# Substitutions in an antibody Fv modelled against an AsnC/Lrp protein

The target was the transcription regulator AsnC/Lrp ligand binding domain-containing protein from Sulfolobales.

Target sequence: MPVKAYILVVTAVGKETDVANSIKRINGVKEANPVYGEYDVVAEIVTDSLDELNKVISQIRKDPSILRTVTLIVM

Starting Fv, numbered sequentially along each chain: VH: EVQLLESGGGLVQPGGSLRLSCAASGFTLSSYFMMWVRQAPGKGLEWVSSINRYDGSTFYADTVKGRFTISRDNSKNTLYLQMNSLRAEDTAVYYCARVPSGGLFALDYWGQGTLVTVSS VL: QSALTQPASVSGSPGQSITISCTGTSSDVENLDFASWYQQHPGKAPKLMIYDVSKRPSGVSNRFSGSKSGNTASLTISGLQAEDEADYYCSSDDSGGNPVFGTGTKVTVL

All structures and effects on binding were computed, not measured, and reflect how a structure prediction model judged the interface.

## Trial 1: VH F33Y+Y54F

VH F33Y+Y54F gave a large predicted gain over the starting design and became the reference. In CDR-H1, VH Y33 still lay against target R25 and N27, and its new hydroxyl hydrogen-bonded to the R25 backbone. In CDR-H2, VH F54 traded a hydrogen bond to the target V46 backbone for packing against that residue, while still covering target G28, V29 and K30. VH S57 also gained a hydrogen bond to target K24. Either change may have carried the gain.

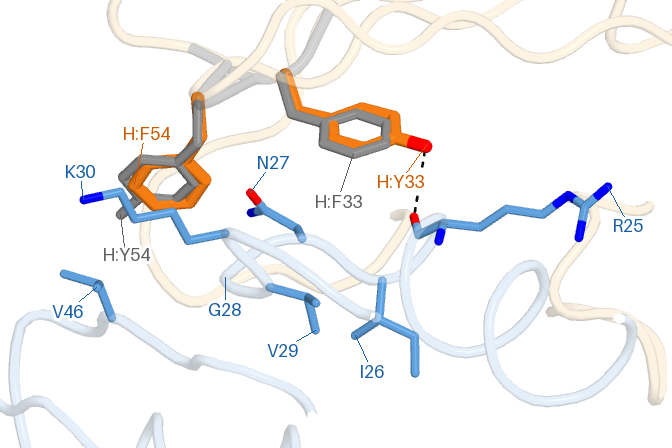
VH F33Y+Y54F near target R25, N27, K30 and V46, with old side chains gray, new ones orange and target residues blue. Each close-up shows one of several predicted models, with close polar atoms joined by dashes; only those that persist from model to model count as bonds in the text.

## Trial 2: VH Y33F+F105Y + VL S95T

VH Y33F+F105Y with VL S95T ranked worse and was dropped. VH F33 lost the hydrogen bond to the target R25 backbone, while VH Y105 in CDR-H3 formed one. VL T95 lost a faint contact with target D63. The relocated hydroxyl may have been a poor substitute, although the VL change could also have contributed.

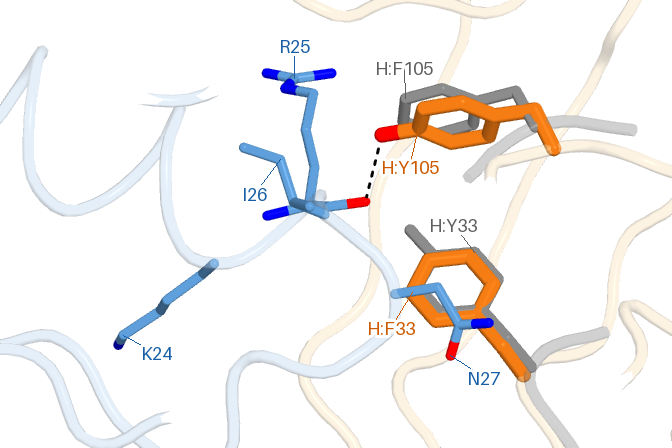
VH Y33F+F105Y beside target R25 and N27.

## Trial 3: VH F59L+L104F

VH F59L+L104F brought a large predicted loss, so the reference stood. VH F59 had rested on target K24 and R25, and VH L104 on target Q59. The variant could not be placed reliably, leaving it unclear whether removing one ring or adding the other mattered more.

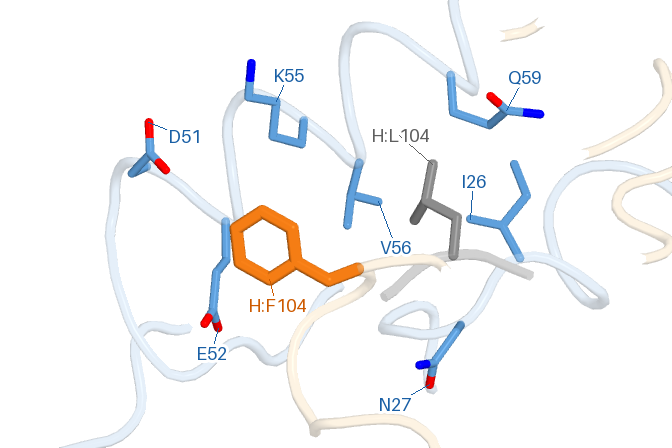
VH L104F with target K55, V56 and Q59.

## Trial 4: VH N52H+V99I + VL N98G

With VH N52H+V99I and VL N98G, the design ranked worse and was not kept. VH H52 preserved the hydrogen bonds to the backbones of target K24 and V29, but VH I99 only grazed target N27, where valine had packed. In CDR-L3, VL G98 had no side chain to hydrogen-bond to or pack against target R25, a plausible source of the loss.

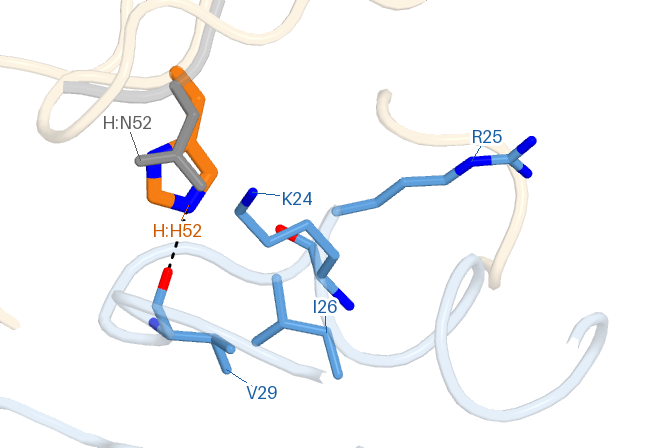
VH N52H next to target K24 and V29.

## Trial 5: VL E30R+G97A

VL E30R+G97A ranked better and became the reference. In CDR-L1, VL R30 just reached target K62, where glutamate had made no stable contact. VL A97 packed against target S22, whereas glycine had only brushed target R25. The added methyl group may have improved the fit, but the contacts explained the gain only partly, since VH N52 lost its hydrogen bonds to the target backbone.

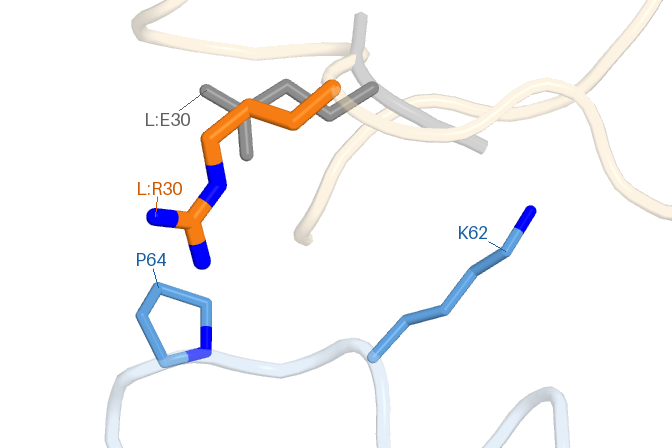
VL E30R near target K62 and P64.

## Trial 6: VH L104T + VL N98W

Pairing VH L104T with VL N98W caused a large predicted loss, and both were discarded. VH L104 had packed against target K55, V56 and Q59, whereas the shorter, polar threonine only skimmed target N27. VL W98 stayed against target R25 but lost the hydrogen bond, and VL G96 and A97 lost contacts with target S22. Poorer fit in either CDR3 loop could account for the result.

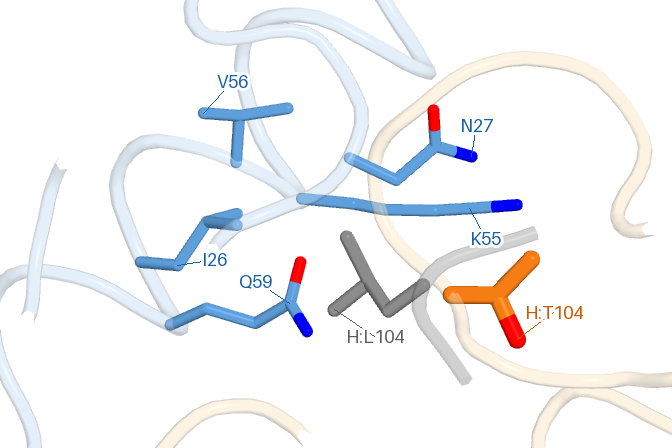
VH L104T with target N27, K55, V56 and Q59.

## Trial 7: VH S101Q + VL D33R

VH S101Q with VL D33R ranked far worse, leaving the reference unchanged. VH Q101 kept a hydrogen bond to target D48 but merely packed against target E52, to which serine had also bonded. VL R33 left target K62 for a hydrogen bond to target S22 and a salt bridge with target D63. The Fv shifted, separating VH Y33 from the target R25 backbone and VH V99 from target N27, which probably outweighed the new interactions.

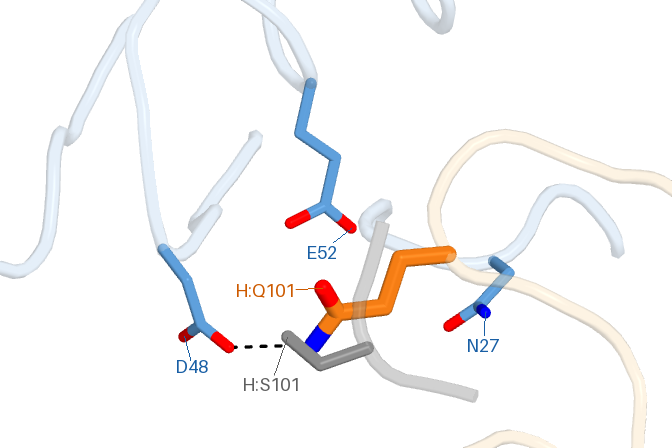
VH S101Q beside target D48 and E52.

## Trial 8: VH N52D + VL F34Q+G96K

VH N52D with VL F34Q+G96K produced a predicted gain and was carried forward. VH D52 formed a salt bridge with target K24, where asparagine had only grazed target V29. VL K96 paired with target D63, keeping its backbone hydrogen bond to target R25 but not to S22. VL Q34 stayed on target K55 but left S58. VH R53, G102 and L104 also gained hydrogen bonds to target N27. Complementary charges were a likely benefit, though no change was tested alone.

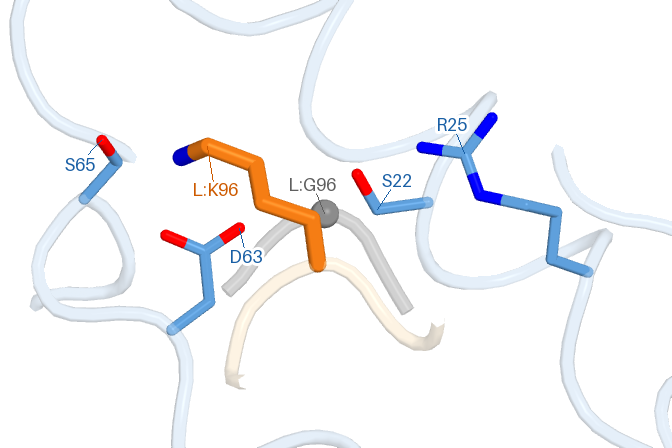
VL G96K with target S22, R25 and D63.

## Trial 9: VH F54Y + VL K96G

The reversions VH F54Y and VL K96G together ranked far worse and were rejected. VH Y54 again hydrogen-bonded to the target V46 backbone instead of packing against the residue, and VH R53 lost its own bond to that backbone. VL G96 gave up the salt bridge with target D63. This supported the phenylalanine, the lysine or both.

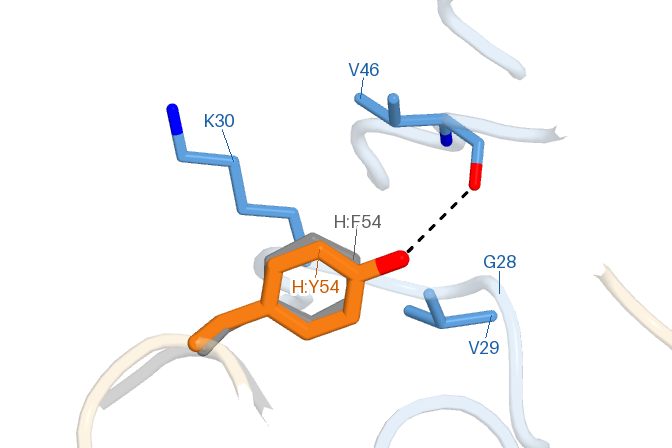
VH F54Y against target G28, V29, K30 and V46.

## Trial 10: VH S57Q + VL N98D

For VH S57Q with VL N98D, the predicted loss was large, and the reference was retained. VH S57 had lightly touched target K24, and VL N98 had hydrogen-bonded to target R25. Aspartate might seem a natural partner for arginine, but the variant had no dependable placement from which to read an explanation.

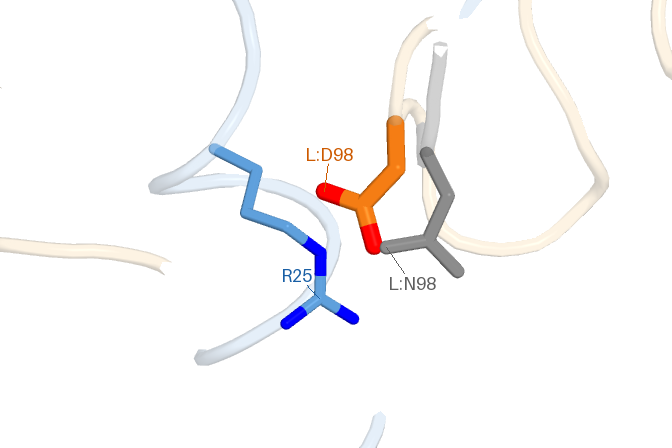
VL N98D near target R25, with the variant laid onto the reference pose.

## Trial 11: VH P100Q + VL A97W

VH P100Q with VL A97W ranked far worse and was set aside. VH Q100 lost the backbone hydrogen bond to target N27, and VH V99 and G102 also lost their interactions with it. VL W97 extended alanine's contact with target I26 to S22 and Q59. Proline may have held CDR-H3 in shape, or the bulky indole may have unsettled the fit.

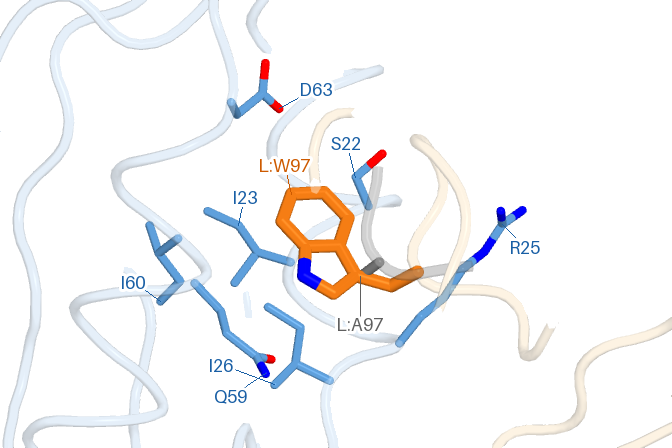
VL A97W among target S22, I26 and Q59.

## Trial 12: VH D55E + VL S92K+S95A

VH D55E with VL S92K+S95A led to a large predicted loss and was not adopted. The Fv sat differently, with VH E55 forming a salt bridge to target R61 rather than K24. VL K92 and A95 both lacked the serines' contacts with target K62, and A95 only brushed target K55. The rearrangement obscured the part each change played.

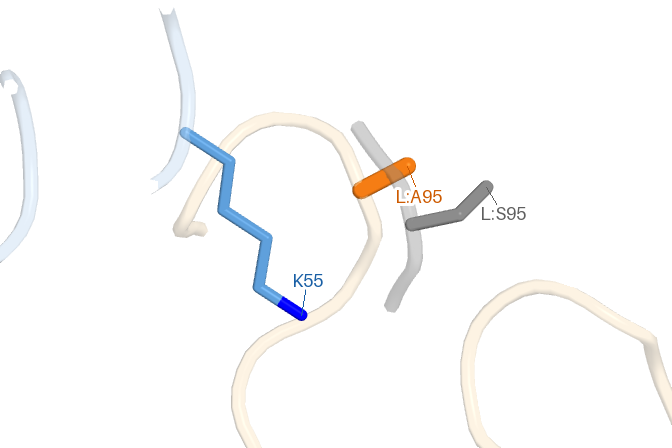
VL S95A near target K55, with the reference binder laid onto the new pose.

## Trial 13: VH G102R + VL N31I+A97M

Combining VH G102R with VL N31I+A97M ranked far worse, and the reference held. VH R102 lost glycine's backbone hydrogen bond to target N27 and scarcely reached the acidic target D48 and E52. VL I31, like asparagine, hardly met target K62. VL M97 spread from target I26 onto S22, Q59 and I60, but neighbouring CDR-L3 residues lost interactions with target Q59, K62 and D63. As with tryptophan, extra bulk here may have displaced the loop.

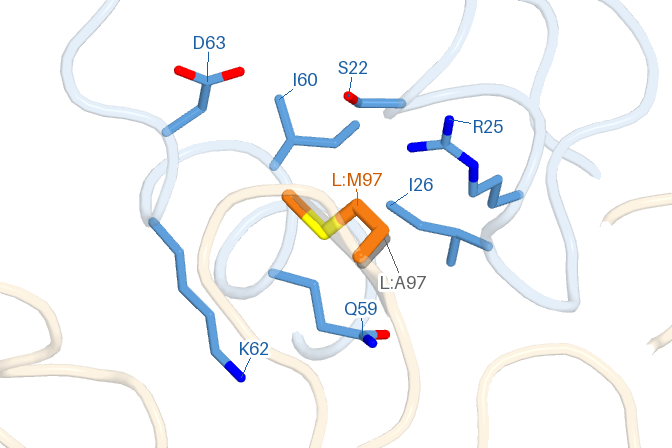
VL A97M with target S22, I26, Q59 and I60.

## Trial 14: VH F59E+G102P

VH F59E+G102P gave a large predicted loss and was discarded. It removed the ring that had lain on target K24 and R25, and constrained a backbone that had hydrogen-bonded to target N27. Either could have been costly, but the modelled complex was too uncertain to show new contacts.

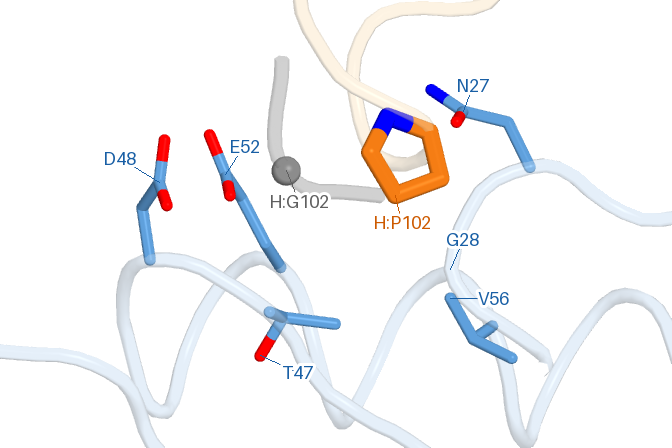
VH G102P near target N27, D48 and E52, with the variant laid onto the reference pose.

## Trial 15: VH V99I + VL D93S

VH V99I with VL D93S ranked about level with the reference, which was kept. VH I99 packed against target N27 as valine had, while VL S93 made weaker contact with target Q59 than aspartate. Isoleucine therefore appeared tolerable here, suggesting that the loss in trial 4 depended on its accompanying changes or background.

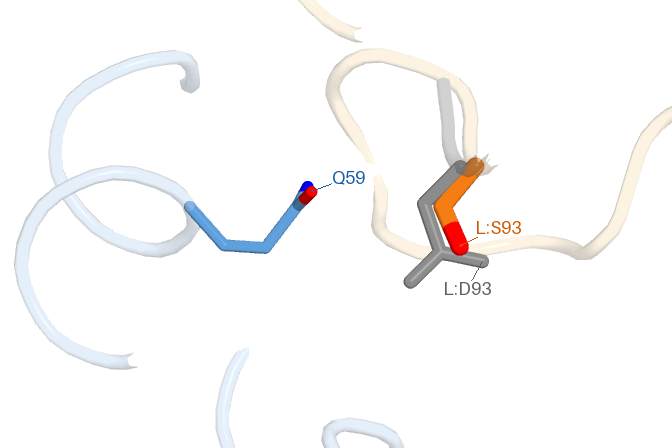
VL D93S beside target Q59.

## Final design

The best design came from trial 8 and carried VH F33Y+N52D+Y54F and VL E30R+F34Q+G96K+G97A. It ranked far better than the start, with a confidently predicted interface.

Final sequence: VH: EVQLLESGGGLVQPGGSLRLSCAASGFTLSSYYMMWVRQAPGKGLEWVSSIDRFDGSTFYADTVKGRFTISRDNSKNTLYLQMNSLRAEDTAVYYCARVPSGGLFALDYWGQGTLVTVSS VL: QSALTQPASVSGSPGQSITISCTGTSSDVRNLDQASWYQQHPGKAPKLMIYDVSKRPSGVSNRFSGSKSGNTASLTISGLQAEDEADYYCSSDDSKANPVFGTGTKVTVL

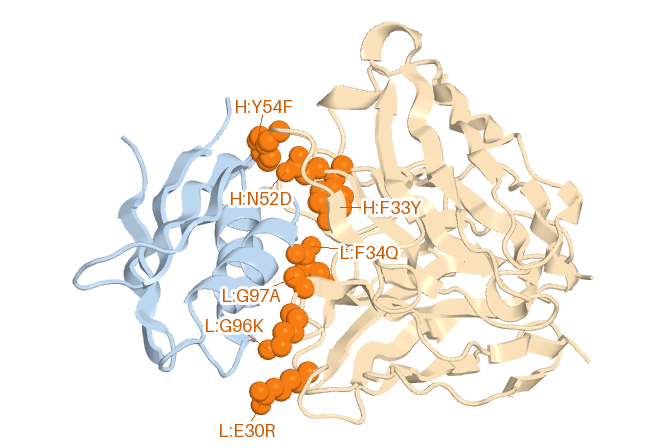
The final complex, with the target pale blue, the binder pale orange and side chains that differ from the start as orange spheres.

## What the target wants from a binder

The predictions favored aromatic side chains along the target stretch from K24 to K30: a hydrogen-bonding tyrosine at VH 33 and phenylalanines at VH 54 and 59. They also favored matched charges, with VH D52 and D55 facing target K24, VL D52 facing target K55, and VL K96 facing target D63.

In CDR-H3, the preferred design kept VH P100 and G102 for backbone hydrogen bonds to target N27, the small, polar VH S101 for target D48, and the aliphatic VH L104 against the target helix at E52 and K55. In CDR-L3, it used a small alanine at VL 97 and an asparagine at VL 98 to hydrogen-bond with target R25.

The predictions disfavored variants that put bulk at VL 97, replaced VL N98 or VH F59, altered VH 100, 101, 102 or 104, or gained salt bridges while moving the Fv. Because every trial combined changes, these preferences for individual positions remain inferences.